The target is a zinc-dependent hydrolase of the beta-lactamase fold from Bacillota, possibly one domain of a larger protein. The site lies near its C-terminus, where an acidic helical stretch adjoins strands with exposed backbone and hydrophobic side chains. Every structure and binding effect here is computed rather than measured.

Target sequence: MKLKWWGHAAFQITSEDGLKILTDPYDDQVGYKPIVEEVDLVTVSHDHFDHNAVDILPGNPEVFRKTGTFDYKGIKIKGVKSYHDKAGGQERGENIIFTVEVDGFRVCHLGDLGHLPDEALIKQIGDIDILLTPVGGTFTIDHEEAYQTTRILNPSIIVPMHFKTEVLTFDISGVERFTDHFPPEQVQVIGDSEINIKKLPDKQVICVLDYH

Starting 94-residue minibinder: QSSSASLLGLLLALGFEFDFNEEALSNPKGRRQRRYINLRGLLKHYGDDLDEESRELIERFIEAKSDDEFSPEELARLFDIYQSIMEKVAAASQ

The predicted pose of the binder on its target:
């Protein structure tokens, strides 16, 4: 399974069969390069322009933007309701946590989660292998809350997202505030936007990708 | 002449669990990110017993844009500091 970070919350997951999934596509206001690759399906965690820019994508992908359990071309997709704040969605609205199963790997994308997951939410998410988590704070869980979330969900691979980079137009925290919580020997800085995952590591790894 | 800083950059890249393009190891941005993230993390977790001069030198290296900002003596000392930290990492892993 290939995992590519376009930037912000936009990941491209490519199956061994060549099926392409894109998460939370951003528009031209965010600072990252335009997403120019055609994909087969898109997940949208919530209706903000930095996560829902489907109309500018090439092709005609299948779009998932609601809760439930779906099966599309052999890809299992689960959307679970959460909130973009600590006030039950009253300030920033709802947020859908999507889990996709690709090549036997369960990839969970937290979107713009605004609160720690409670016991009910953890149960609905279920077991996951790879966690894509916001760490930037301000409008999402911060680096401390993200660290606590990783301890609760206990994935094999943690990929931070939604953090300050040199091109991001938002004023949020850098990734180092998150990675500082882990033993440094667990933190792998790739220096590229794409990896190929063939097996899960024996010990938990924090995988820092570069944006495309 | 592989400098001590160039060797340090390579050592910070060891132990990857994923397939990726090996040209990323020589990518200047990737090397800068590893310096800032990995070496900063090592200093934070294992650097408590460094003297002030050694800490200031490695902190300056973490923030530097280029290895050319350092004398050969400073680069050799940075490598010695890194090796002392990695001995603590190895001891903690046992």
């Amino acid at each position: 399974m290939k995992l590519k970070w376009w930037g912000h919350a936009a990941f491209q997951i490519t199956s061994e069969d060549g099926l392409k999934i894109l998460t939370d596509p951003y528009d031209d206001q965010v600072g990252y390069k335009p997403i120019v690759e055609e994909v087969d399906l898109v997940t949208v965690s919530h209706d903000h322009f930095d996560h829902n820019a489907v109309d500018i994508l090439p092709g005609n992908p299948e779009v998932f933007r609601k809760t439930g359990t779906f099966d599309y071309k052999g890809i299992k997709i689960k959307g679970v309701k959460s909130y973009h704040d600590k006030a039950g969605g009253q300030e920033r609205g709802e947020n859908i946590i999507f889990t996709v199963e690709v090549d036997g790997f369960r990839v969970c994308h937290l979107g713009d989660l605004g609160h720690l997951p409670d016991e009910a939410l953890i149960k609905q998410i279920g077991d996951i292998d790879i966690l894509l988590t916001p760490v930037g704070g301000t409008f999402t869980i911060d680096h401390e809350e993200a660290y606590q979330t990783t301890r609760i969900l206990n994935p094999s691979i943690i990929v931070p997202m939604h953090f300050k980079t040199e091109v991001l137009t938002f004023d949020i925290s850098g990734v180092e505030r998150f990675t500082d919580h882990f033993p440094p020997e667990q933190v792998q800085v790739i220096g590229d936007s794409e990896i190929n995952i063939k097996k899960l590591p024996d010990k938990q790894v924090i995988c820092v990708l570069d944006y495309h | 002449q592989s400098s001590s800083a160039s060797l340090l950059g390579l050592l910070l890249a060891l132990g990857f669990e994923f397939d990726f393009n090996e040209e990323a190891l020589s990518n200047p941005k990737g090397r800068r990110q590893r310096r800032y993230i990995n070496l900063r993390g090592l200093l934070k977790h294992y650097g408590d017993d460094l003297d002030e001069e050694s800490r200031e030198l490695i902190e300056r290296f973490i923030e530097a844009k280029s290895d050319d900002e350092f004398s050969p003596e400073e680069l050799a000392r940075l490598f010695d500091i890194y090796q002392s930290i990695m001995e603590k990492v190895a001891a903690a892993s046992q």

The binder lays the loop after its first helix along the target's strands, with its Phe18 among target Ile157, Ile195, Ile197, Val205 and Cys207. Its third helix covers the target from about Glu176 to Gly191. Each candidate is compared with the parent sequence, meaning the best design so far, and all changes are in the binder.

Gly15→Asn, at the end of the first helix, is predicted to strengthen binding and enters the parent sequence. Both residues make a backbone hydrogen bond to target Gln188, so the gain is probably indirect. Asparagine may steady the turn out of the helix. Elsewhere, binder Gln33 settles against target Val189 and binder His45 against target Phe182.

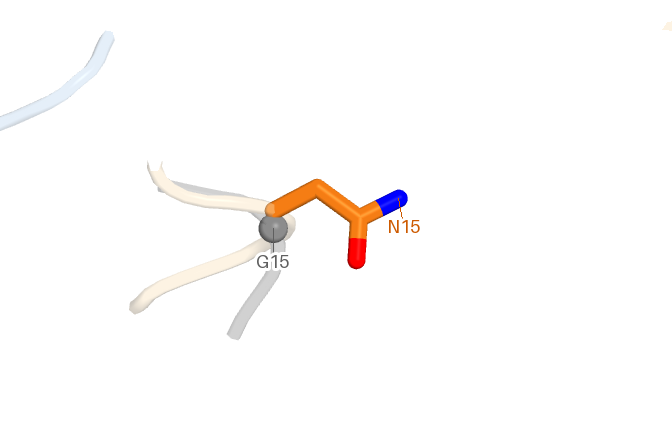
Gly15→Asn in the close-up colours (old side chain gray, new orange, target blue), with no target residue near enough to draw. Throughout, dashed lines are the polar contacts of just the one model drawn; the text follows the consensus of the predictions, so the two can differ.

Phe20→Ile/Arg34→Ile/Leu42→Trp/His45→Thr is strongly disfavored by the calculation, which finds no reliable binding mode. In the parent, loop residue Phe20 rests on target Ile190 and third-helix Leu42 on target Pro184. Arg34 and His45, on the same helix, hydrogen-bond to the target backbone at Val189/Ile190 and Asp180/Phe182 respectively. Isoleucine cannot make such side-chain bonds and threonine may be too short, though no single change can be blamed.

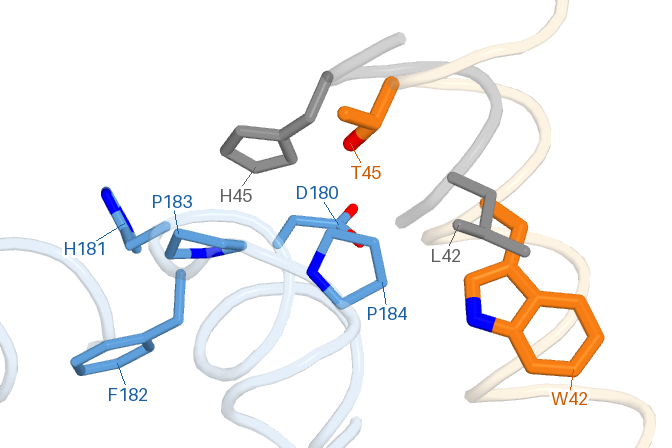
His45→Thr and Leu42→Trp beside target Asp180, Phe182 and Pro184.

Glu17→Asp/Phe18→Ala/Gly30→Tyr/Arg40→Glu is expected to hurt badly, and no trustworthy complex emerges. In the loop, Glu17 is shortened beside target Gln188 and Pro201, and alanine removes the ring from the hydrophobic patch. On the third helix, tyrosine adds bulk near target Gly191, while Glu40 would face its own charge where arginine pairs with target Asp180. The lost ring and reversed charge are plausible causes.

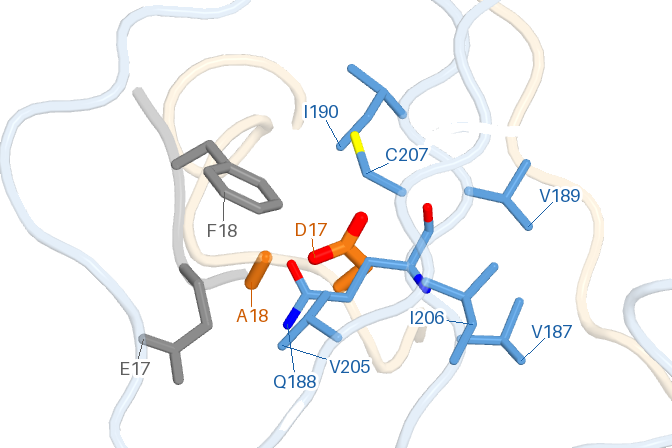
Phe18→Ala and Glu17→Asp, laid onto the parent's pose, with target Gln188, Ile190, Val205 and Cys207.

With Phe16→His/Asp19→Gln/Ile37→Phe/His45→Ser, predicted binding weakens sharply and the binder's placement becomes uncertain. Loop residue Phe16, which covers target Gln188 through Ile190, turns polar, and Asp19 loses the charge that pairs with target Lys198. Phenylalanine enlarges the third-helix side chain touching target Thr179 and Val189, and serine probably cannot reach His45's partners. These effects cannot be separated here.

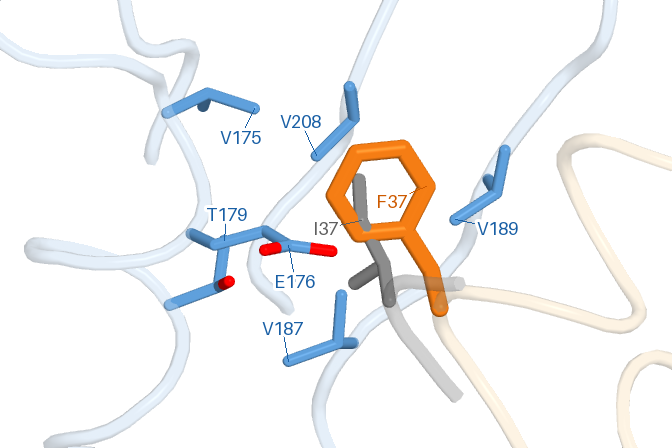
Ile37→Phe with target Val175, Glu176, Thr179 and Val189.

Tyr36→Lys/Val89→Glu is disfavored by the calculation. Tyr36, on the third helix, lies against target Glu176, whereas lysine only grazes it despite the complementary charge. On the fifth helix, Glu89 puts a negative charge near target Glu185. Lost packing and repulsion may both contribute.

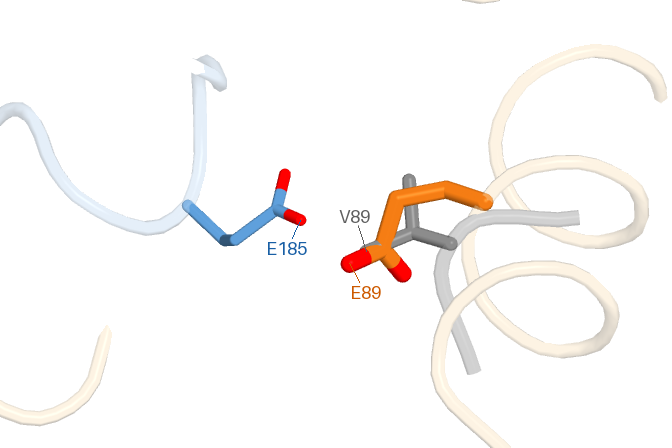
Val89→Glu next to target Glu185.

Phe16→Met/Glu17→Asp/Phe18→Leu/Arg34→Tyr is predicted to weaken binding greatly, leaving no dependable docking. Methionine and leucine keep the loop hydrophobic, but may fill the space poorly compared with flat rings. The candidate also shortens the acid beside target Gln188 and replaces the arginine that bonds to the target's strand backbone, so the cause is unresolved.

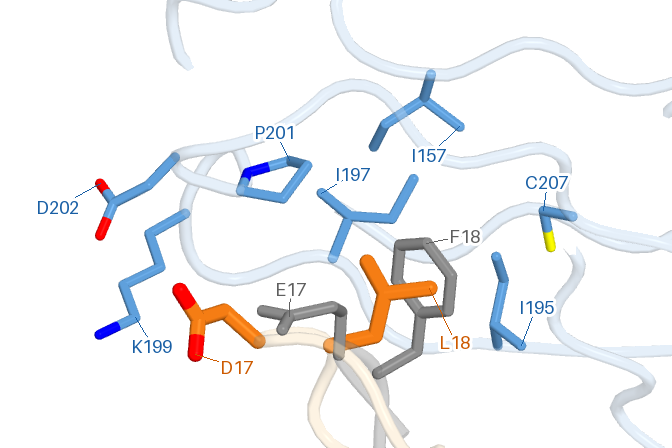
Phe18→Leu and Glu17→Asp with target Ile157, Ile195, Ile197, Pro201 and Cys207.

Ile37→Phe on its own is expected to hurt a great deal. The ring keeps target Val189 and reaches Val175 and Glu176, but gives up Thr179, while binder Gln33 comes away from target Val189. The likely reading is that this spot suits a compact branched side chain, and a ring disturbs how the helix sits.

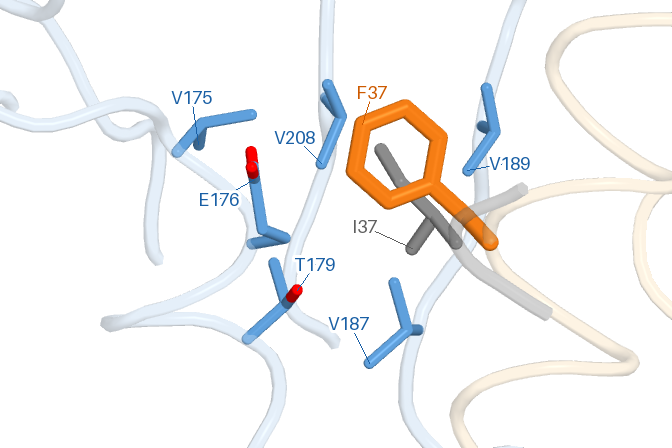
Ile37→Phe among target Val175, Glu176, Thr179 and Val189.

Asn15→Ser is predicted to weaken binding. The backbone hydrogen bond to target Gln188 disappears, binder Glu17 loses its packing against target Gln188 and Pro201, and binder Phe16 trades target Ile190 for Pro184 and Glu185. Glycine and asparagine both adopt unusual backbone angles more readily than serine, which may be why both keep the bond.

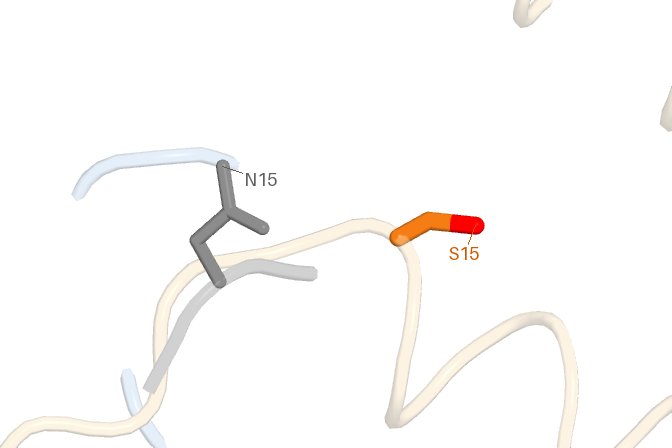
Asn15→Ser, with the old binder laid onto the new pose and no target residue close enough to show.

Asn38→Leu/Gly41→Ser is favored by the calculation, and both changes are carried forward. In the parent, these third-helix positions only brush the surface around target Pro184. Leucine now nestles against target Pro184 and Val187, while serine touches Pro184 and hydrogen-bonds to the backbone of Phe182. The pair seems to fill a loose part of the interface with suitable chemistry, although their shares are unknown.

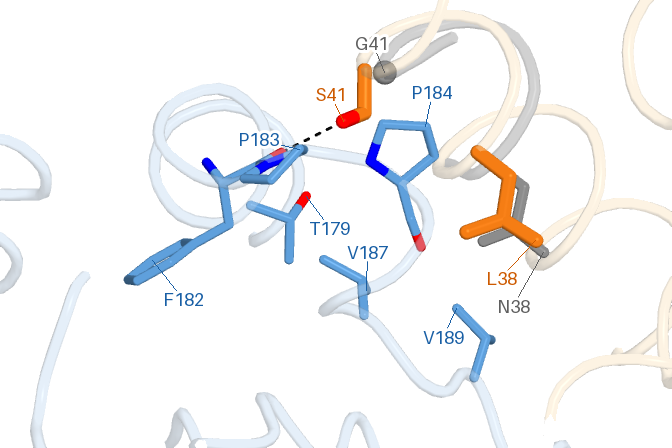
Gly41→Ser and Asn38→Leu with target Phe182, Pro184 and Val187.

For Leu14→His/Phe16→Leu/Lys29→Asn/Ile37→Ser, the calculation is strongly unfavorable and gives no credible pose. Leu14, in the first helix, has little contact to lose. However, the loop gives up its ring against target Gln188 and Ile190, and asparagine cannot keep the salt bridges from third-helix Lys29 to target Glu166 and Asp210. Serine probably leaves a gap over target Thr179 and Val189. Any of these could matter.

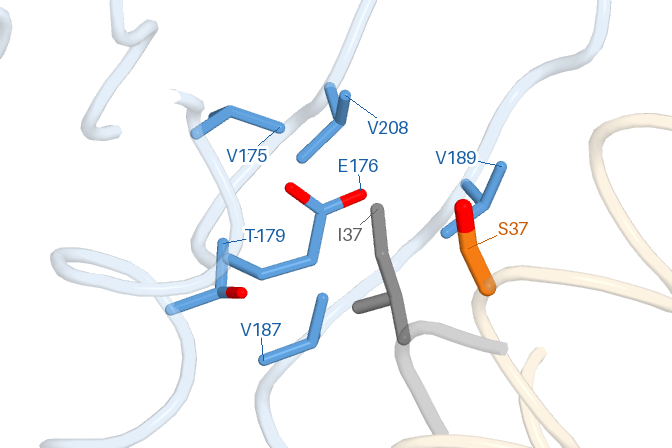
Ile37→Ser facing target Val175, Thr179 and Val189.

Leu14→Phe/Glu17→Asp/Gly30→Val/Gln33→Arg is expected to help and becomes the parent sequence. Asp17 keeps the loop's backbone bond to target Gln188 and adds another hydrogen bond to it. On the third helix, Val30 covers target Gly191, and Arg33 exchanges glutamine's contact with target Val189 for a salt bridge to Asp210. Binder Lys29 lets go of that aspartate and of target Tyr211, and Phe14 finds no lasting partner. No change is isolated, but Asp17's presence here suggests it was not the main problem in earlier candidates.

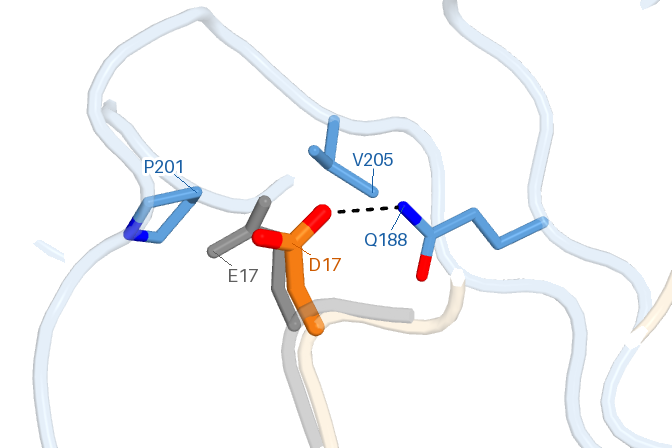
Glu17→Asp with target Gln188, Pro201 and Val205.

Lys44→Arg leaves predicted binding about the same and is not kept. Both residues reach from the third helix to lie against target Asp180. Arginine adds a hydrogen bond to its backbone without evident benefit, so either long basic side chain seems to serve.

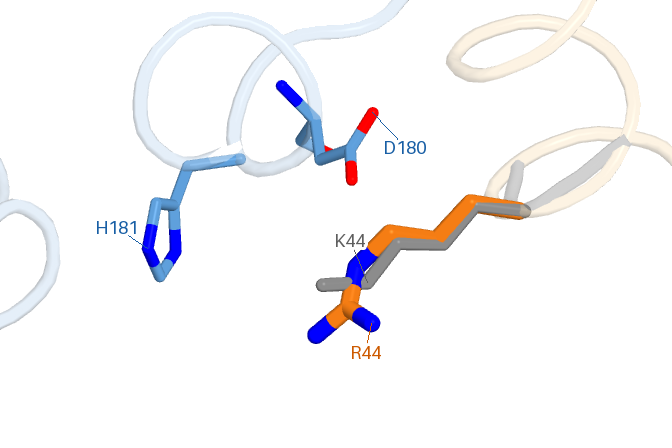
Lys44→Arg beside target Asp180 and His181.

Phe18→Gln/Glu23→Ala/Val30→Arg/Arg33→Leu is predicted to weaken binding. Polar Gln18 makes no stable contact with the hydrophobic patch, the binder shifts, and its Asp17 loses the hydrogen bonds to target Gln188. Arg30 takes over the salt bridge to target Asp210 that Leu33 cannot form, and position 23, on the second helix, stays off the interface. With the bridge replaced, losing Phe18 is the likeliest cause.

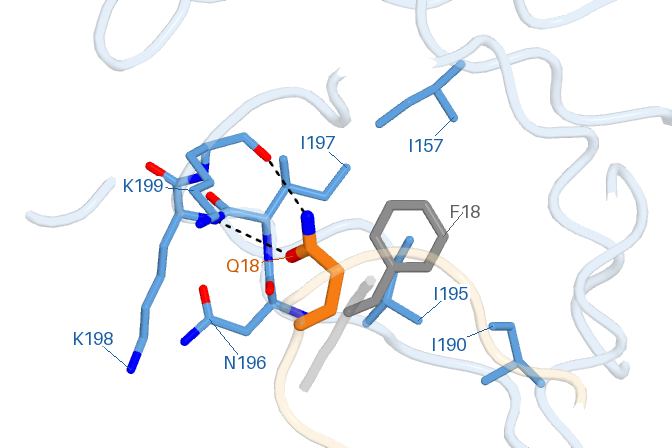
Phe18→Gln with target Ile157, Ile190, Ile195 and Ile197.

Glu22→Leu/Lys44→Arg is neither favored nor disfavored by the calculation, so the parent stays. Second-helix position 22 has no persistent target contact with either side chain. Arg44 again lies against target Asp180, this time without the extra hydrogen bond, which suggests that bond is marginal.

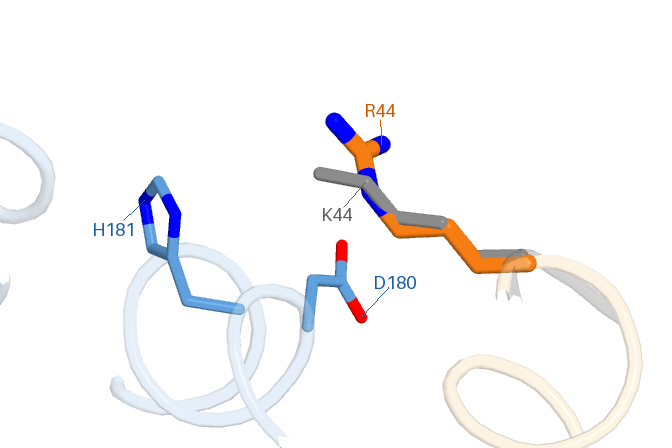
Lys44→Arg near target Asp180 and His181.

Phe16→His/Asp19→Glu/Arg33→Ile/Arg40→His is expected to hurt severely. His16 only skims target Gln188. Glu19 keeps its charge yet loses both the salt bridge to target Lys198 and the backbone pairing with Asn196, hinting that length matters in this loop. Ile33 cannot pair with target Asp210, and His40 touches target Asp180 without a salt bridge. Binder Phe18 also slips off target Ile197, so the damage may be cumulative.

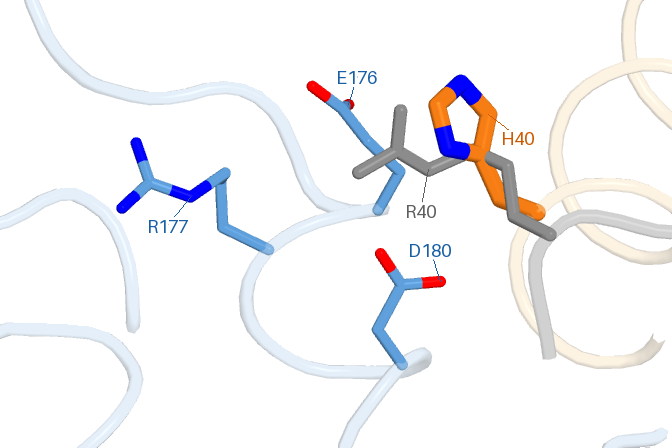
Arg40→His with target Glu176, Arg177 and Asp180.

The best design overall carries Leu14→Phe/Gly15→Asn/Glu17→Asp/Gly30→Val/Gln33→Arg/Asn38→Leu/Gly41→Ser. It is predicted to bind far better than the start, and its interface is modelled with confidence.

Final sequence: QSSSASLLGLLLAFNFDFDFNEEALSNPKVRRRRRYILLRSLLKHYGDDLDEESRELIERFIEAKSDDEFSPEELARLFDIYQSIMEKVAAASQ

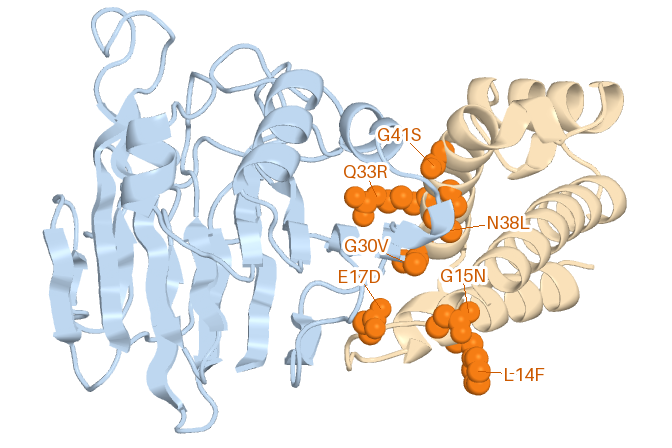
The final complex, with the target pale blue, the binder pale orange and side chains that differ from the start as orange spheres.

Against this target, the predictions favor a binder loop with Phe18 in the hydrophobic patch around target Ile195 and Ile197, flanked by Phe16 and Phe20 near target Ile190. Short acids suit binder positions 17 and 19, facing target Gln188 and Lys198. Asparagine is preferred at 15, probably for shape, since it makes no firm target contact in the final model.

On the third helix, the predictions favor compact hydrophobes, with Val30 over target Gly191, Ile37 over Thr179 and Val189, and Leu38 over Val187. Binder Arg34, Ser41 and His45 supply hydrogen bonds to exposed target backbone. Basic residues at 29, 33 and 40 pair with target Glu166, Asp210 and Asp180 respectively, and position 44 accepts lysine or arginine.

The clearest things to avoid, by calculation, are phenylalanine at 37 and serine at 15. Evidence from combined changes also argues against replacing the loop's rings, His45 or Tyr36, stripping the salt bridges, or placing acids opposite target Asp180 and Glu185.